Substitutions in a nanobody against a PqqD family protein

The target is a PqqD family protein from the Bacillus subtilis group: MKVKVHKDVIVYEEDGEIILVNMIKNKFYTLDNFSSYIWTKFSEFNDIAKLIDFISGEYKVDKITVKKDIRDFIYDLARVGIVKVYE

The starting nanobody, numbered sequentially along its chain: QVQLQESGGGSVQAGGSLTLSCAASGYTDSIKLSGWFRQAPGKENEGVAAISRSGGFTTYADSVKGRFTISRDNAKDTVYLRMNSLKPEDTAIYYCASIKRNLRSHPAEAYWGQGTQVTVSS

Here is the predicted structure of the unmutated complex.
Amino acid sequence: MKVKVHKDVIVYEEDGEIILVNMIKNKFYTLDNFSSYIWTKFSEFNDIAKLIDFISGEYKVDKITVKKDIRDFIYDLARVGIVKVYE
Amino acid sequence: QVQLQESGGGSVQAGGSLTLSCAASGYTDSIKLSGWFRQAPGKENEGVAAISRSGGFTTYADSVKGRFTISRDNAKDTVYLRMNSLKPEDTAIYYCASIKRNLRSHPAEAYWGQGTQVTVSS
Repeated sequence: MKVKVHKDVIVYEEDGEIILVNMIKNKFYTLDNFSSYIWTKFSEFNDIAKLIDFISGEYKVDKITVKKDIRDFIYDLARVGIVKVYE
Repeated sequence: QVQLQESGGGSVQAGGSLTLSCAASGYTDSIKLSGWFRQAPGKENEGVAAISRSGGFTTYADSVKGRFTISRDNAKDTVYLRMNSLKPEDTAIYYCASIKRNLRSHPAEAYWGQGTQVTVSS
């Protein structure tokens, strides 16, 4: 699974929180600190499977639980037009 | 709860200027982003400009870039939209919006004002 930020989304960080703005679709989102951390990792990993392995190792959480949480987060962002998902 | 009150709308000839104000009251410390939207007759609502609470981030729709300036005065909890070089196409109801922290997996909650009419005649 690969994730690309939608071209019309502008990303701004303030106080460790991410603000996402799509002026074309009239969508504004803020992410809490943990979701913002996960967001910054999208650019560091070329595949979400590698991100899942990284988080599982760093936080000592089983891979199945991390996979579910990361995929749920990504699909929620895709549903509202923030990211595109490529299987 | 946040309440927003717009002011500064009115009628102006093309090429003119107006400044809109959006005064916020209530639990304003939760606001992360404020913005202006507009809806022209028969058209969809569109974003015009947005500004972060610190003022360090601003963004504009392409149609207004270079003509409109968003700013804020946190001592007054007020956001401004300075509109210069106005065109008939800028005629719309202008709405102030404020967005507070989003919960994970949910869209941000937004508070809206009642709107202020801007009319630009040829």

Every structure here, and every gain, loss or tie in binding, is computed rather than measured.

True or false: L33N in CDR1, together with S105Y and A108I in CDR3, would favor binding? The starting design, our first baseline, has no reliable docked position, so the old residues have no assignable contacts.

Prediction: false; the trio would disfavor binding. This variant also lacks a dependable pose, leaving no contacts to explain the decline.

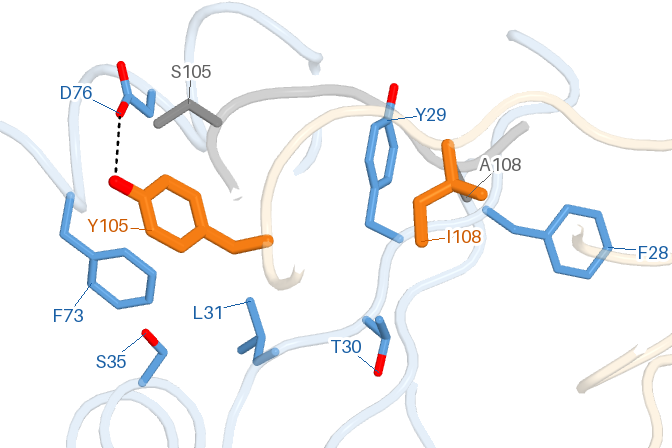
S105Y and A108I near target Tyr29, Thr30 and Phe73 in superimposed designs, with old side chains gray, new ones orange and target residues blue. Throughout, dashed lines are the polar contacts of just the one model drawn; the text follows the consensus of the predictions, so the two can differ.

Does P107I, which replaces a CDR3 proline whose partners are still undefined, make the nanobody bind more tightly or more loosely?

Prediction: neither; it binds about as well. Isoleucine frees the backbone from proline's ring, but the placement stays uncertain and the baseline stands.

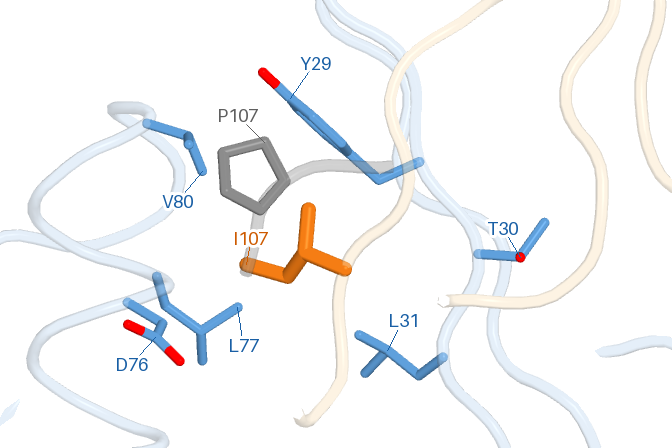
P107I near target Tyr29, Leu31 and Leu77, with the designs superimposed.

Is the A97I variant a tighter or a looser binder? Ala97, at the base of CDR3, likewise has no established contact.

Prediction: tighter. The model now settles on a pose in which Ile97 rests against the target's Phe28. A larger hydrophobic side chain probably reaches this aromatic ring more easily than a methyl group can. A97I joins the baseline.

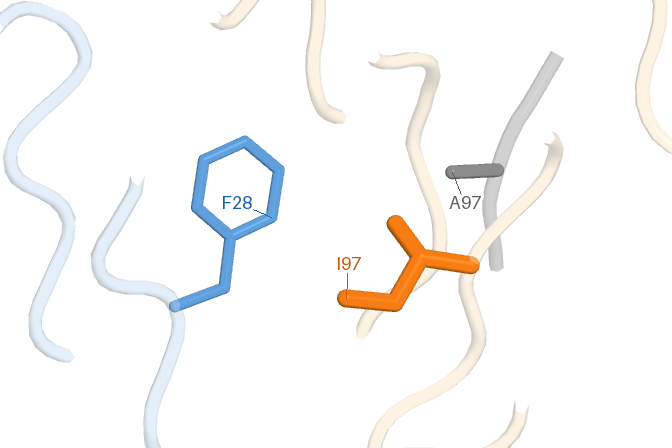
A97I beside target Phe28.

Does H106R compromise recognition? In the new baseline, CDR3's His106 hydrogen-bonds to Asp76 on a target helix.

Prediction: yes, recognition is compromised. Arginine might seem a natural partner for aspartate, but the docking becomes uncertain. The longer side chain may be unable to reproduce the histidine's bond in this setting.

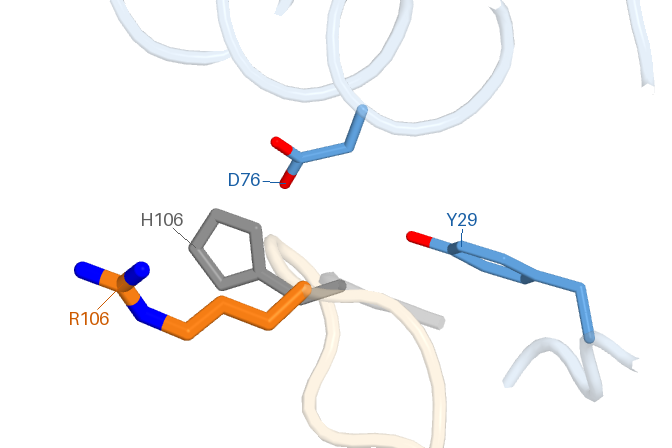
H106R near target Tyr29 and Asp76.

True or false: K32T would favor binding? Lys32 in CDR1 forms a salt bridge with the target's Glu17 and lies against its Thr30.

Prediction: false; it would disfavor binding. No trustworthy pose emerges. Threonine is short and neutral, so losing the salt bridge is a likely cause.

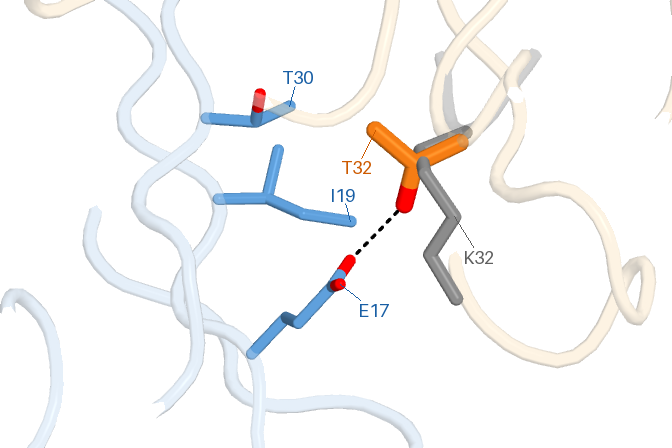
K32T near target Glu17, Ile19 and Thr30.

Do H106R, P107I and A108Y together give tighter or looser binding? In this stretch of CDR3, His106 bonds to the target's Asp76, Pro107 leans on its Tyr29, and Ala108 just grazes its Tyr29 and Thr30.

Prediction: looser, with no clear placement. H106R is already unfavorable alone on this baseline, so the other two evidently fail to rescue it, though their individual effects are unclear.

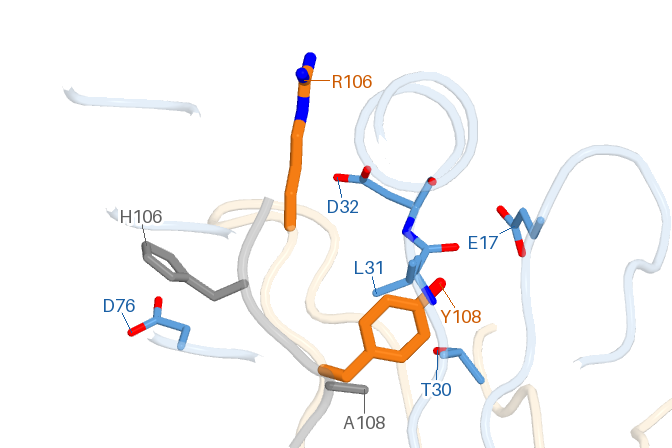
A108Y and H106R near target Thr30, Asp32 and Asp76, with the designs superimposed.

Is L33Y a tighter or a looser binder than the baseline? CDR1's Leu33 nestles against Ile19 and Phe28 on the target's strands.

Prediction: looser. The model loses its defined pose. Tyrosine's rigid ring and polar hydroxyl may fit poorly in a hydrophobic spot that accommodates leucine.

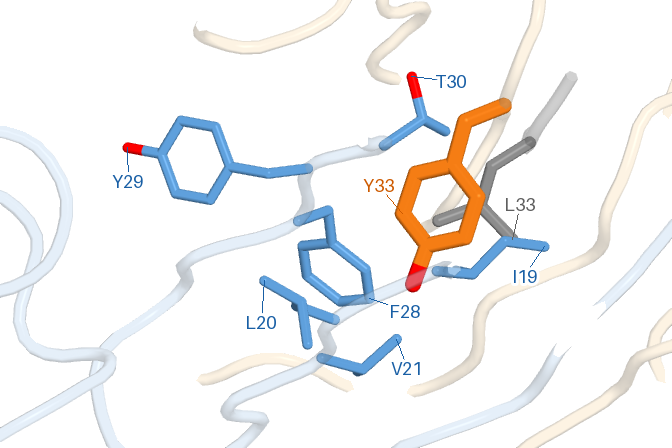
L33Y among target Ile19, Val21 and Phe28.

Does combining S54K, H106R and A110T compromise recognition? Ser54 in CDR2 hydrogen-bonds to the target's Glu14. In CDR3, His106 bonds to the target's Asp76, while Ala110 has no lasting contact.

Prediction: no, recognition improves greatly. Lys54 lies along the target's Glu14 and Asp15, making a backbone hydrogen bond with the first and a salt bridge with the second. Neither Arg106 nor Thr110 touches the target consistently. Elsewhere, the binder's Arg53 gains a backbone bond to Glu14, and its Phe57 and Leu33 reach target Ile19 and Thr30, respectively. Its Asn45 and Pro107 let go of target Asn26 and Tyr29.

A positive charge beside two acidic residues is a plausible explanation, but no variant tests S54K alone. All three substitutions enter the baseline.

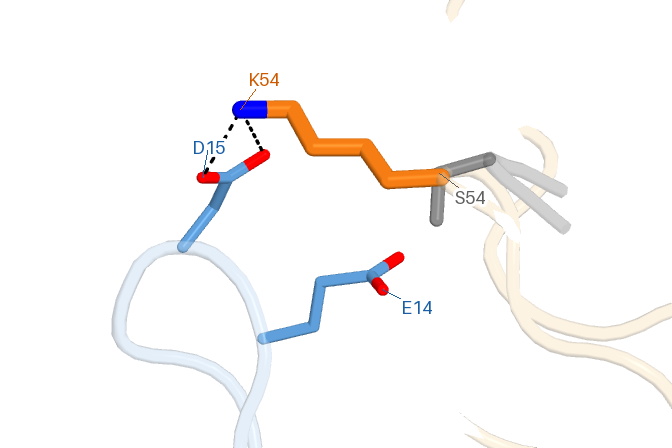
S54K beside target Glu14 and Asp15.

True or false: A108Y would favor binding? In the current baseline, CDR3's Ala108 has no persistent target partner.

Prediction: false; it would strongly disfavor binding. Tyr108 does reach the target's Tyr29, and the binder's Asn45, Arg101 and Asn102 pick up contacts. However, its Leu33, Ile99 and Lys100 all lose their hold on the target's Thr30. The bulky ring seems to shift the loops, trading useful contacts for poorer ones.

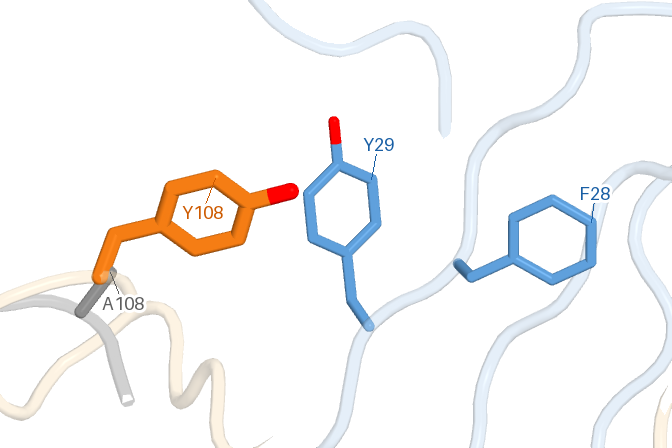
A108Y near target Phe28 and Tyr29.

Would R104N bind more tightly or more loosely? Arg104 in CDR3 forms salt bridges with the target's helical residues Asp69 and Asp76 and rests on its Phe73.

Prediction: much more loosely, and the pose becomes unreliable. Asparagine has neither the charge nor the reach of arginine, which probably anchors this loop to the helix.

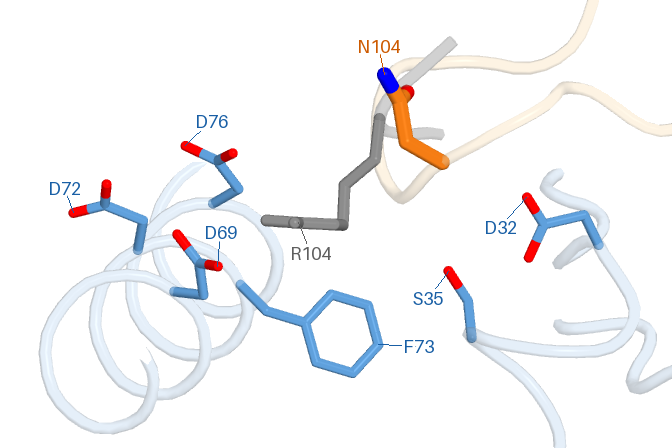
R104N near target Asp69, Phe73 and Asp76.

Is a variant carrying R53H, F57Y and I99V a tighter or a looser binder? In CDR2, Arg53 makes a backbone bond to the target's Glu14, and Phe57 covers its Ile10, Tyr12, Ile19 and Val21. CDR3's Ile99 sits against target Phe28 and Thr30.

Prediction: far looser, without a dependable pose. These modest-looking changes reduce positive charge, add a hydroxyl at a hydrophobic patch and shorten a packing side chain. Any of them could be responsible.

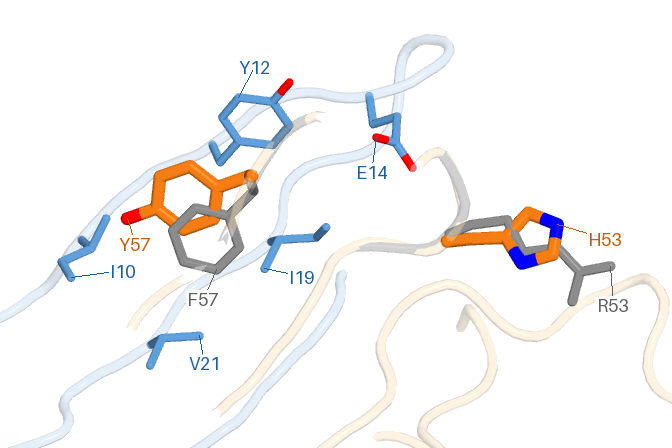
F57Y and R53H near target Tyr12, Glu14 and Ile19, with the designs superimposed.

Does K32Y compromise recognition? The binder's Lys32 still pairs with the target's Glu17 and touches its Thr30.

Prediction: yes, severely. The model cannot place the nanobody with any assurance. With both a small and a large neutral replacement faring poorly, lysine's charge looks more important than its bulk.

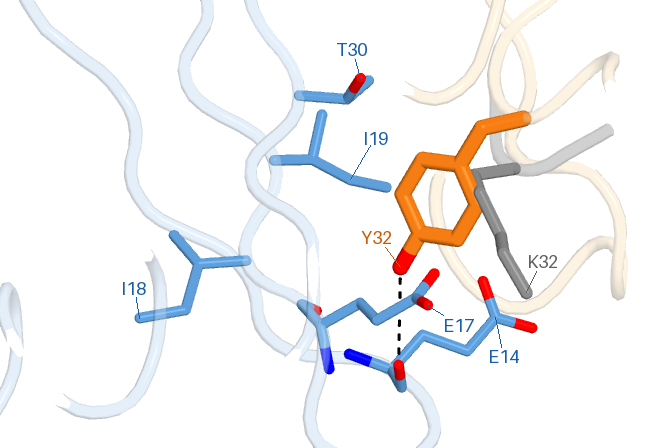
K32Y near target Glu14, Glu17 and Thr30.

True or false: S52G, R53K and I99V together would favor binding? CDR2's Ser52 and Arg53 both hydrogen-bond to the target's Glu14, the latter through a backbone bond, while Ile99 contacts target Phe28 and Thr30.

Prediction: false; they would sharply disfavor binding. The docking is again uncertain. Glycine removes serine's hydroxyl and may loosen the loop. I99V appears in both poorly performing combinations that alter Arg53, but neither position is tested alone, so the cause stays open.

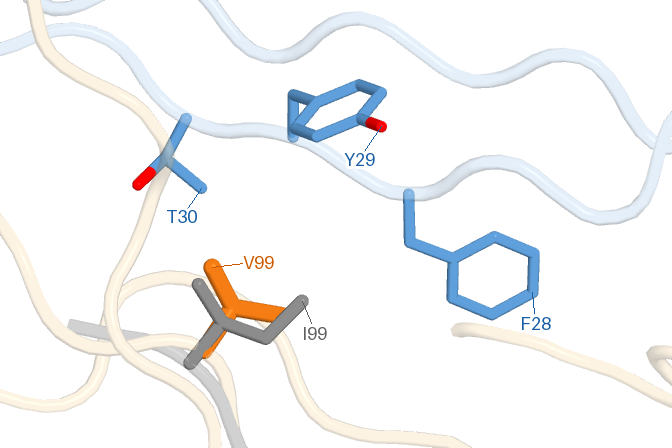
I99V near target Phe28, Tyr29 and Thr30, with the designs superimposed.

Does R104D bind more tightly or more loosely? It reverses the charge of the binder arginine that engages the target's Asp69, Asp76 and Phe73.

Prediction: much more loosely. Asp104 ends up against the target's Asp32, putting like charges together, and the binder's Leu33 and Ile99 slip off target Thr30. A new backbone bond from binder Asn45 to target Asn26 does not compensate. Since neutral asparagine also fares badly, losing arginine's interactions probably matters even without the repulsion.

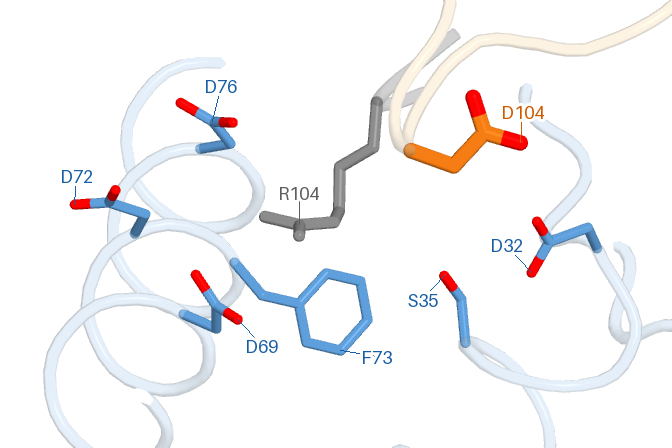
R104D near target Asp32, Asp69 and Asp76.

Is A50P a tighter or a looser binder? Ala50, at the start of CDR2, touches the target's Phe28.

Prediction: tighter. Pro50 keeps that contact and adds the target's Val21 and Met23, while the binder's Lys32 now also lies against target Glu17. The compact, nonpolar ring likely fills this hydrophobic patch more completely. A50P joins the baseline.

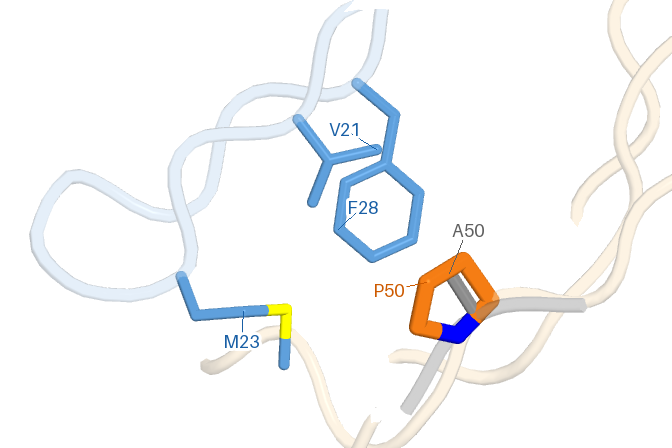
A50P beside target Val21, Met23 and Phe28.

Does K32T compromise recognition in this updated baseline? Here the binder's Lys32 lies against the target's Glu17 and Thr30 and keeps its salt bridge with Glu17.

Prediction: yes, recognition suffers. This time a pose survives, with Thr32 touching and hydrogen-bonding to target Thr30, and binder Ile97 regaining contact with target Phe28. But the salt bridge is gone, binder Lys100 loses its backbone bond to Thr30, and binder Asn102 releases target Phe28 and Tyr29. The new hydrogen bond appears a poor exchange.

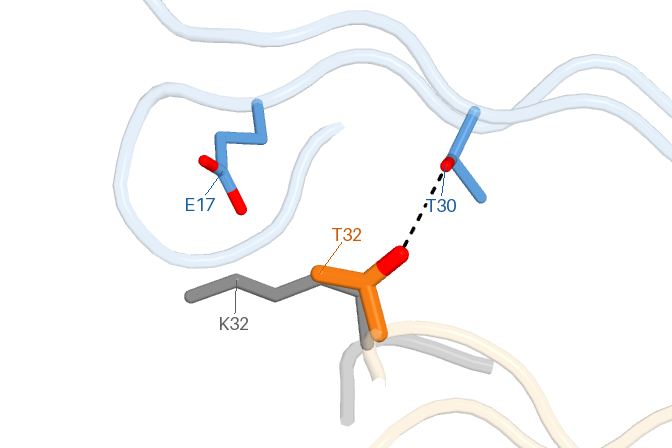
K32T beside target Glu17 and Thr30.

The best design carries A50P, S54K, A97I, H106R and A110T. It has a confidently modelled interface and is predicted to bind far better than the start.

Its sequence is: QVQLQESGGGSVQAGGSLTLSCAASGYTDSIKLSGWFRQAPGKENEGVAPISRKGGFTTYADSVKGRFTISRDNAKDTVYLRMNSLKPEDTAIYYCISIKRNLRSRPAETYWGQGTQVTVSS

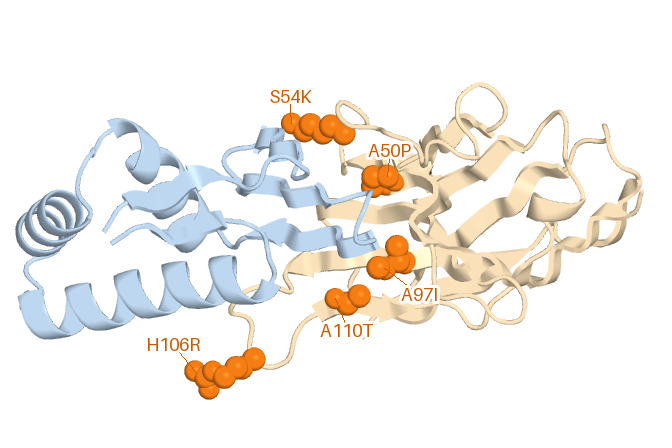
The final complex, with the target pale blue, the nanobody pale orange and side chains that differ from the start as orange spheres.

The predictions favor a binder with a close-fitting hydrophobic center and positive charges around it. The binder's Leu33, Pro50, Phe57 and Ile99 cover the target's strand surface around Ile19, Val21 and Phe28, helped by framework Phe37, while its Leu103 meets target Tyr29, Leu31 and Leu77. Ile97 helps early on, though it has no steady contact in the final model.

The target's acidic residues call for long, basic side chains: Lys32 for Glu17, Arg104 for Asp69 and Asp76, and, less certainly, Lys54 for Asp15. Hydrogen bonds from binder Ser52 and Arg53 to target Glu14, and from binder Lys100 and Asn102 to the target's Phe28–Thr30 strand, support the fit. The models argue against removing the charge at binder position 32 or 104, placing tyrosine at 33 or 108, or adding a contact at the expense of those around the target's Thr30.